User: The target is a nuclear transport factor 2 family protein from Phenylobacterium sp.: MTIETDLLALEDQFWTGGPEAYIAHADASCLVVFAGMAAVMDRDAIAKTAEKGRWKDVRLTPTGFLQLAPSVAVVAYDAEATRKDGAAHKARVSSTYVKRDDGWKLAAHQQTEIAAEET

The starting design is a 66-residue minibinder: MEIKAKIPPSSDKVVIKLKGMEKGRYVVALDGMLIMSIIIDDDGNYEIEVKPDSIEDSTLIILKIK

Folding the sequences together gives this model.
Amino acid sequence: MTIETDLLALEDQFWTGGPEAYIAHADASCLVVFAGMAAVMDRDAIAKTAEKGRWKDVRLTPTGFLQLAPSVAVVAYDAEATRKDGAAHKARVSSTYVKRDDGWKLAAHQQTEIAAEET
Amino acid sequence: MEIKAKIPPSSDKVVIKLKGMEKGRYVVALDGMLIMSIIIDDDGNYEIEVKPDSIEDSTLIILKIK
């Protein structure tokens, strides 16, 4: 198992899980950036907004990995998912992690939403 | 401060009027997706526009952040 593989597994848990994923694997404060907003949110706040089942048919395709320090790493991937109402969601994602005593924790997450186009 | 509400199905966007809110910054999530952030001033009033699900109830969360 590589660090990249471990972090992508955490990303999958954030997409497919609910509040428990953030309680377990988000850092105390996390920078989130989406099309409509950017904010620094604490772990409890993010967890309160993360309804389980909000994404269906999640596909994450790795596109990059960068380890900046022994305790700091970034994964990048393309995400495809289906919203609750059936609409497609596609985004290019980067997520930054810091290693704490009890594991890697999400510290930043940015999605660059892309139009749903045929490939 | 936290608001959690069910929004009935709608084919159109709906306006949510917020009153009596504490001054501060808030994030808004609809059906588990963060869709906007807002700043509410001293009068405690703000309007947001959201597009709920067209078939099922949507869950709206408005949450004060630091």

What does the site look like?

Advisor: The binder's strands cover the target's hydrophobic Phe34, Met37 and Met41, and a helix carrying Ala45, Lys48 and Thr49. Alongside lies a largely charged patch of the target: Glu51, Arg54, Trp55, Arg83, Lys84 and Asp85. All structures and binding changes here are computed, not measured in a lab. Each variant is built on the baseline, the best design so far, and compared with it.

User: Binder Leu34 rests on target Phe34, Met37, Met41 and Thr49, while Ile35 grazes target Gly36 and Met37. Is L34F/I35M bad news for binding?

Advisor: Yes, the prediction is bad news. The new ring also reaches target Val32 and binder Met35 stays peripheral, but binder Gly32 loses its backbone hydrogen bond to target Arg54. The extra bulk may shift the binder, though neither swap is tested alone.

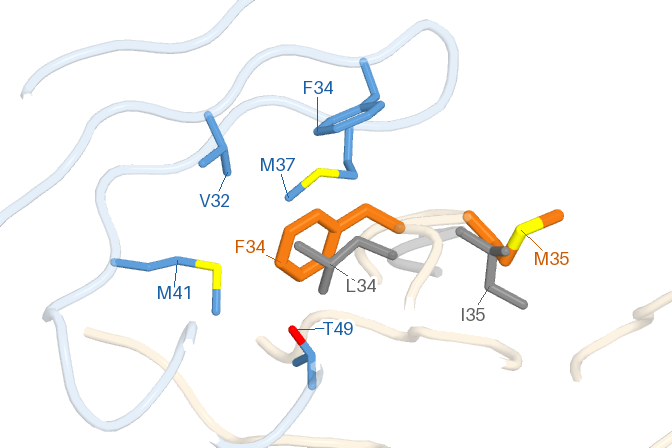
L34F/I35M near target Val32, Phe34, Met37, Met41 and Thr49, with old side chains gray, new ones orange and target residues blue. In every panel, a dashed line is a polar contact in that particular model; some don't hold up in repeat predictions, and the text doesn't count them.

User: Binder Gly32 has that bond to Arg54, and Asp53 sits near the like-charged target Asp85. If we make G32L/D53P, do we lose affinity?

Advisor: Yes, predicted affinity falls. Leu32 keeps the bond and leans on target Thr49, Glu51 and Arg54, while Pro53 hardly reaches Asp85. Binder Leu34 loses target Thr49. Either swap could strain its loop.

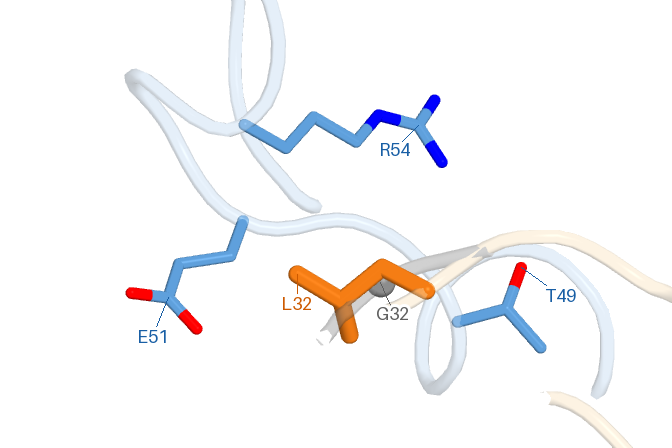
G32L beside target Thr49, Glu51 and Arg54.

User: Can G32S alone, replacing the glycine bonded to target Arg54, be regarded as beneficial?

Advisor: No, it is predicted to be detrimental. Ser32 hydrogen-bonds to the backbone of target Thr49 and Glu51 and touches Arg54, but the original bond is gone. This loop may need glycine's small size or backbone freedom.

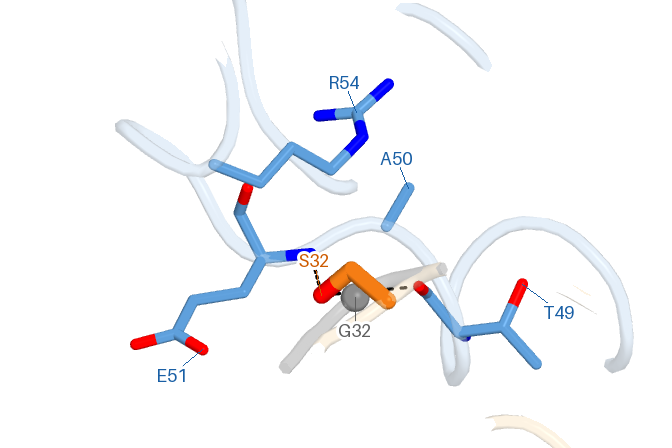
G32S among target Thr49, Ala50, Glu51 and Arg54.

User: Binder Asp57 bonds through its backbone to target Lys84, and Leu63 lies against target Ala45 and Lys48. Determine whether binding rises after D57Q/L63W.

Advisor: No, predicted binding falls sharply. The binder cannot be placed reliably, so there are no new contacts to interpret. Tryptophan may be too large to fit against the helix, but Gln57 could share the blame.

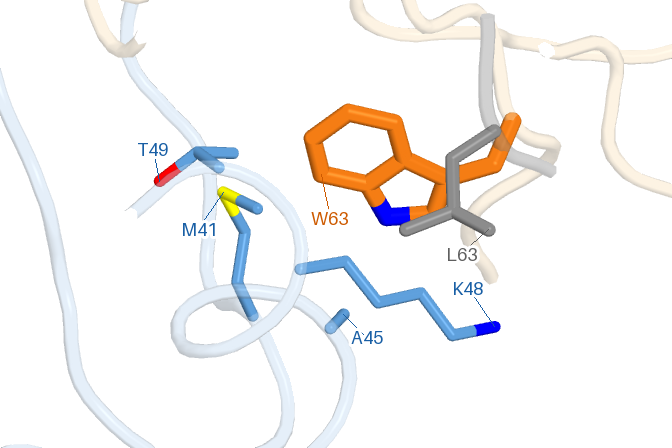
L63W with target Met41, Ala45, Lys48 and Thr49.

User: Binder Val27 contacts target Met37 and Met41, and Asp53 neighbors target Asp85. Is V27L/D53N bad news?

Advisor: Yes, modelled binding weakens. Leu27 adds target Ala39, and Asn53 meets Asp85 without repulsion, yet binder Asp31 loses its salt bridge to target Lys84 and binder Leu34 leaves target Thr49. Those losses may outweigh the local gains.

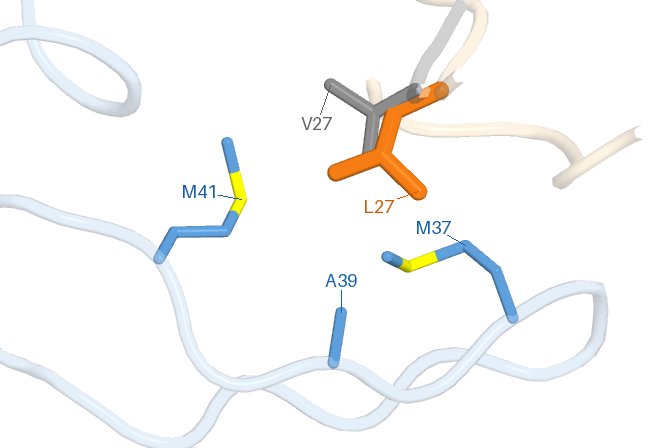
V27L near target Met37, Ala39 and Met41.

User: Binder Leu34 occupies the hydrophobic patch, and Glu56 leans on target Lys84. Do we lose affinity with L34V/E56D?

Advisor: Yes, computed affinity drops a long way. Val34 misses target Phe34, Asp56 has no lasting contact, and binder Val27 loses target Met37. Both swaps shorten a side chain, so lost reach is a plausible cause.

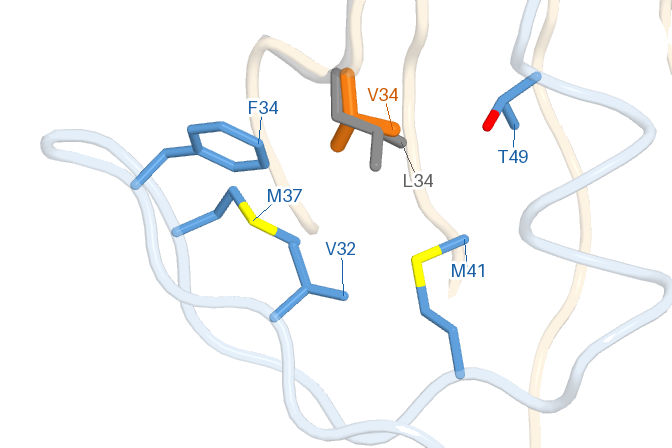
L34V facing target Val32, Phe34, Met37, Met41 and Thr49.

User: Binder Glu2 forms a salt bridge with target Lys48, and Leu34 sits in the hydrophobic patch. Ser37 skims target Gly36 to Ala38, and Ile65 skims target Ala39 to Met41. Can E2Q/L34Y/S37F/I65M be considered beneficial?

Advisor: No, it is predicted to be highly detrimental. Tyr34 adds target Val32 and a hydrogen bond to Thr49, Met65 settles on target Met41, and Phe37 stays marginal. However, the salt bridges to target Lys48 and Lys84 disappear, with binder Asp31 turning to target Arg83. No single swap can be blamed, though a ring at binder position 34 again accompanies loss of the Gly32 bond.

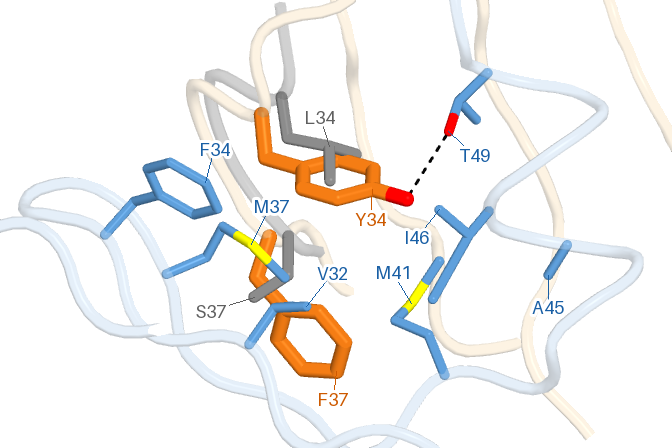
L34Y/S37F with target residues including Val32, Phe34, Met37, Met41 and Thr49.

User: Binder Asp57 has its backbone bond to target Lys84. Determine whether binding rises after D57E.

Advisor: No, predicted binding stays about flat. Glu57 makes the same bond, which probably depends little on side-chain length. The starting design remains the baseline.

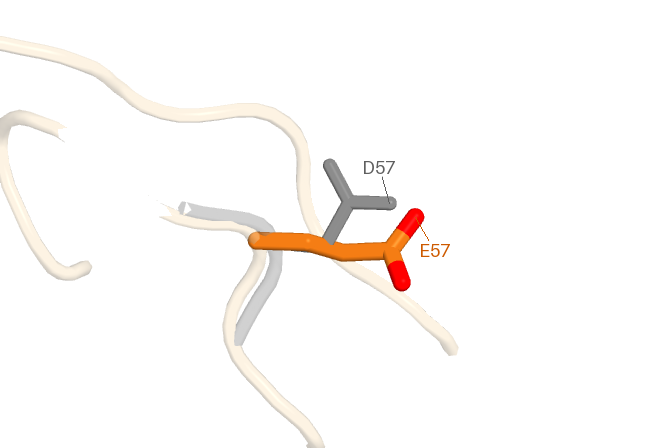
D57E, with no target residue near enough to be drawn.

User: Binder Met36 brushes target Gly36 and Met37, and Leu63 rests on target Ala45 and Lys48. Is M36T/L63Y bad news?

Advisor: Yes, binding is expected to suffer. Thr36 and Tyr63 keep the same partners, so the contacts do not explain the decline.

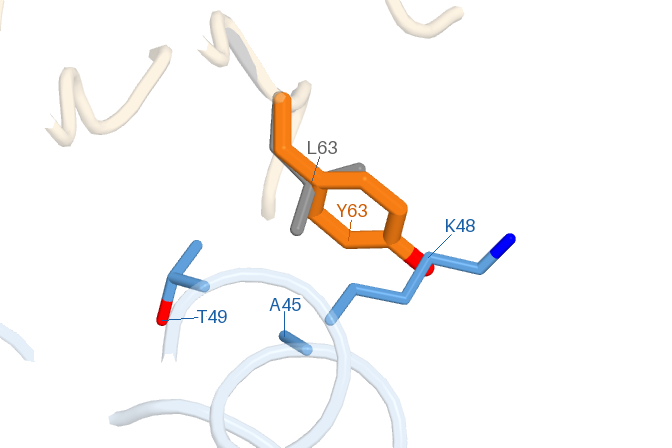
L63Y against target Ala45, Lys48 and Thr49.

User: Binder Met33 lies against target Trp55 and Arg83. If we make M33Y, do we lose affinity?

Advisor: No, we gain predicted affinity, and this variant becomes the baseline. Tyr33 keeps both partners, adds packing against target Arg54, and hydrogen-bonds to the backbone of target Arg54 and Lys84. A ring with a polar tip seems to suit this spot, enough to offset the backbone bonds lost by binder Gly32 and Asp57.

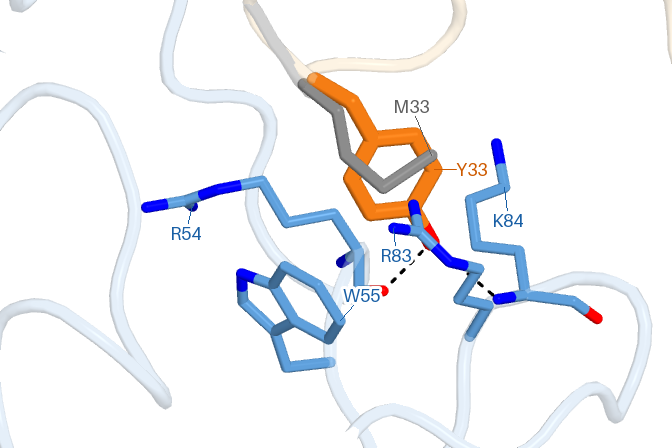
M33Y among target Arg54, Trp55, Arg83 and Lys84.

User: Binder Asp31 touches target Lys84 and forms a salt bridge with it, but sits near the like-charged target Glu51. Can D31Y be regarded as beneficial?

Advisor: No, the computed effect is severely detrimental. Tyr31 contacts and hydrogen-bonds to target Arg83, but the salt bridge is gone and binder Tyr33 loses its bonds to target Arg54 and Lys84. The aspartate probably helps hold this region in register.

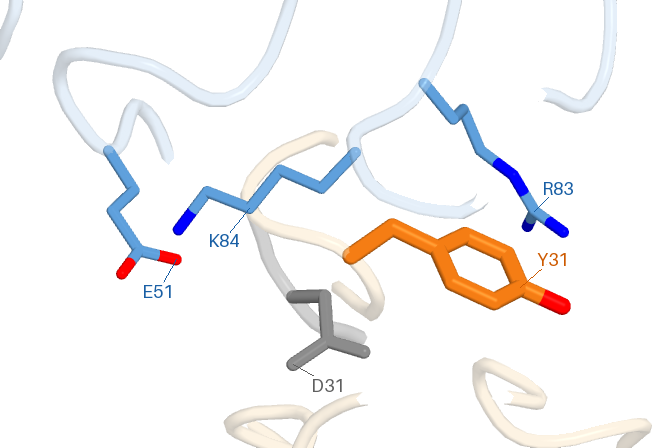
D31Y near target Glu51, Arg83 and Lys84.

User: Binder Lys4 has no stable partner, and Asp53 now only grazes target Asp85. Ile61 rests on target Thr49, and Leu63 on target Ala45 and Lys48. Determine whether binding rises after K4R/D53H/I61V/L63V.

Advisor: Yes, predicted binding rises, and all four swaps join the baseline. Arg4 forms a salt bridge with target Glu51 and bonds to the backbone of Lys48. His53 lies against target Lys84 and Asp85, while the valines keep the helix contacts with less bulk. The new arginine and histidine contacts may explain the gain, but no swap is isolated.

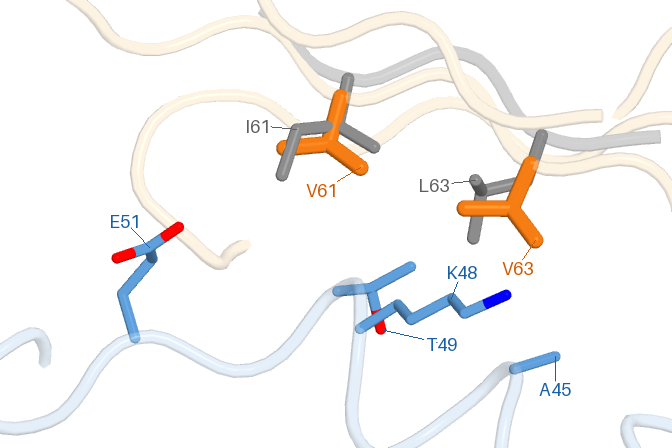
I61V/L63V beside target Ala45, Lys48, Thr49 and Glu51.

User: Binder Ser37 now contacts target Met37, while binder Asp43 has no consistent contact. Is S37E/D43S bad news?

Advisor: No, the prediction is neither good nor bad, so the baseline stands. Glu37 keeps that contact and bonds to the backbone of target Ala38, and Ser43 stays unengaged. The added bond may merely replace one with water.

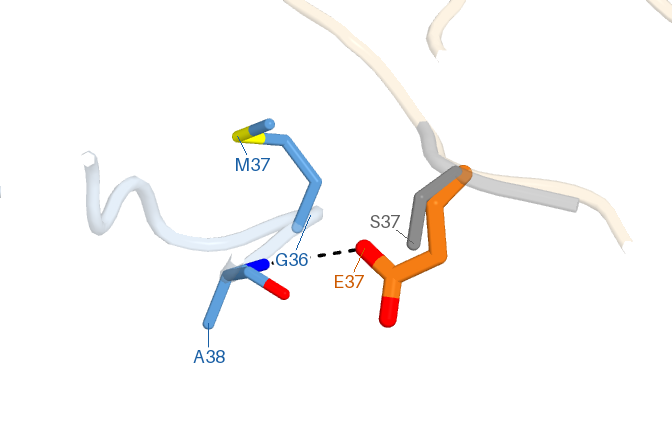
S37E alongside target Gly36, Met37 and Ala38.

User: Binder Gly32 now only brushes target Thr49, Glu51 and Arg54. Does G32D cost us affinity?

Advisor: Yes, modelled affinity falls steeply. Asp32 presses against Glu51 and Arg54 and forms a salt bridge with target Lys84, which binder Asp31 and His53 both lose. As with leucine and serine, a side chain here seems to disturb neighboring contacts.

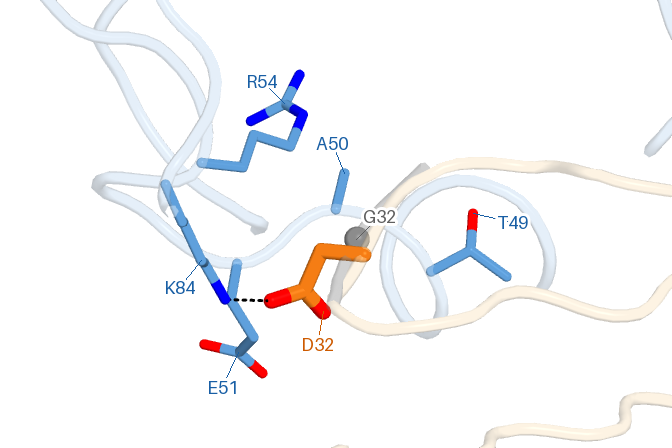
G32D with target Thr49, Ala50, Glu51, Arg54 and Lys84.

User: Binder Glu2 now leans on target Lys48, and Tyr33 engages target Arg54, Trp55, Arg83 and Lys84. Can E2M/Y33M be counted as beneficial?

Advisor: No, it is detrimental in the prediction. Met2 still touches Lys48, but Met33 keeps only Trp55 and Arg83. Losing tyrosine's hydrogen bonds is the likely cost, consistent with M33Y, though Met2 may contribute.

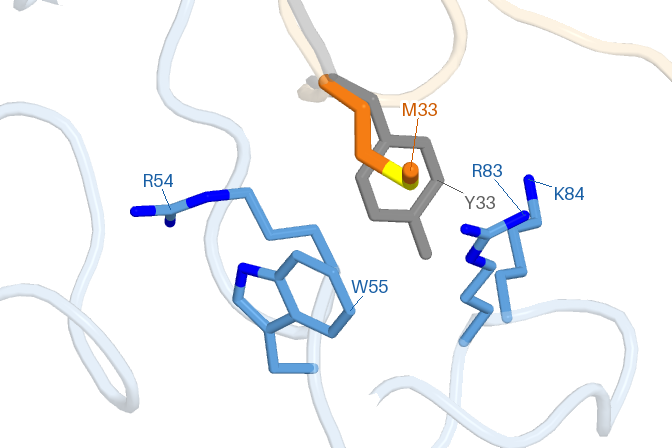
Y33M near target Arg54, Trp55, Arg83 and Lys84.

User: Binder Glu2 touches target Lys48, and Ile35 skims target Gly36 and Met37. Determine whether binding rises after E2D/I35L.

Advisor: Yes, computed binding rises, and both swaps enter the baseline. Asp2 forms a salt bridge with Lys48, while Leu35 remains peripheral. Binder Ile65 gains target Met41, although binder Leu34 loses target Met41 and Thr49, and binder Val63 loses target Ala45. The shorter acid may place its charge better, but the swaps' effects cannot be separated.

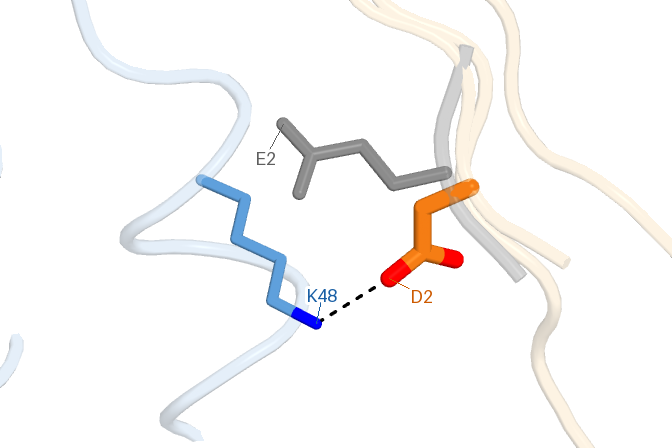
E2D next to target Lys48.

User: Binder Tyr33 nestles against target Arg54, Trp55 and Arg83 and bonds to the backbone of Arg54 and Lys84. Is Y33F bad news?

Advisor: Yes, it is bad news for predicted binding. Phe33 keeps the packing but loses the hydrogen bonds, which suggests that the hydroxyl matters as well as the ring.

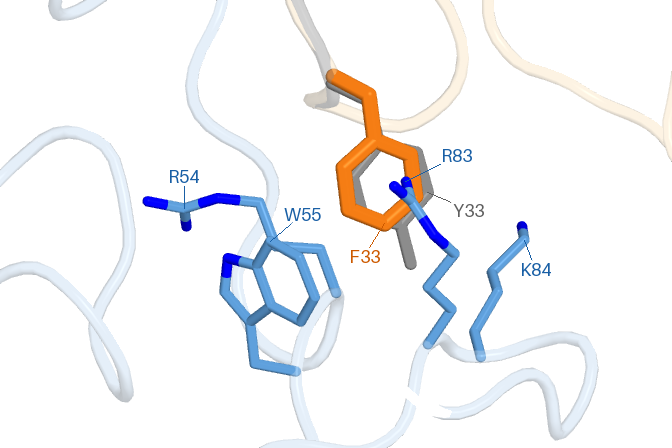
Y33F amid target Arg54, Trp55, Arg83 and Lys84.

User: Which design comes out best overall?

Advisor: The one carrying E2D/K4R/M33Y/I35L/D53H/I61V/L63V. It is predicted to bind far better than the start, with a confidently modelled interface.

Its sequence is: MDIRAKIPPSSDKVVIKLKGMEKGRYVVALDGYLLMSIIIDDDGNYEIEVKPHSIEDSTLVIVKIK

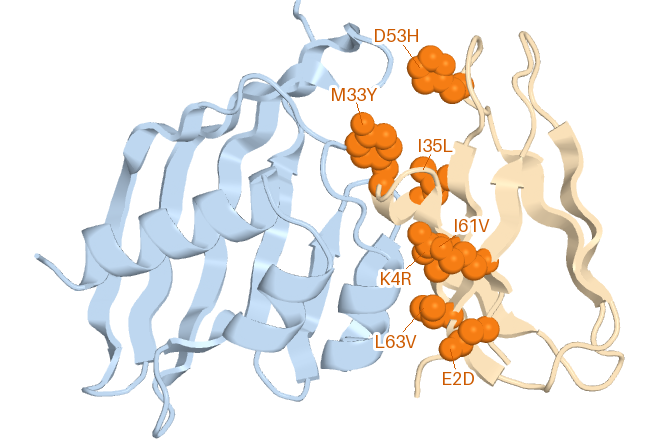
The whole final complex, with the target pale blue, the binder pale orange and side chains that differ from the start as orange spheres.

User: What does this target want from a binder?

Advisor: At the charged patch, the predictions favor tyrosine at binder position 33, with its ring against target Arg54, Trp55 and Arg83 and its hydroxyl available to the target backbone. They also favor binder Asp31, paired with target Lys84, and glycine at binder position 32. Single swaps support all three.

The other preferences are less certain because they come from combined swaps. Around the target helix, the predictions favor a short acid at binder position 2 for target Lys48, arginine at 4 for target Glu51, and compact hydrophobic residues at 61 and 63. Histidine at binder position 53 suits target Lys84 and Asp85. Over the hydrophobic patch, they favor keeping the aliphatic binder Val27 and Leu34.

They disfavor adding a side chain at binder position 32, removing the hydroxyl at 33 or the charge at 31, shortening Leu34, and placing rings at 34 or 63. Extra contacts often fail to improve predicted binding when existing salt bridges or hydrogen bonds are lost along the way.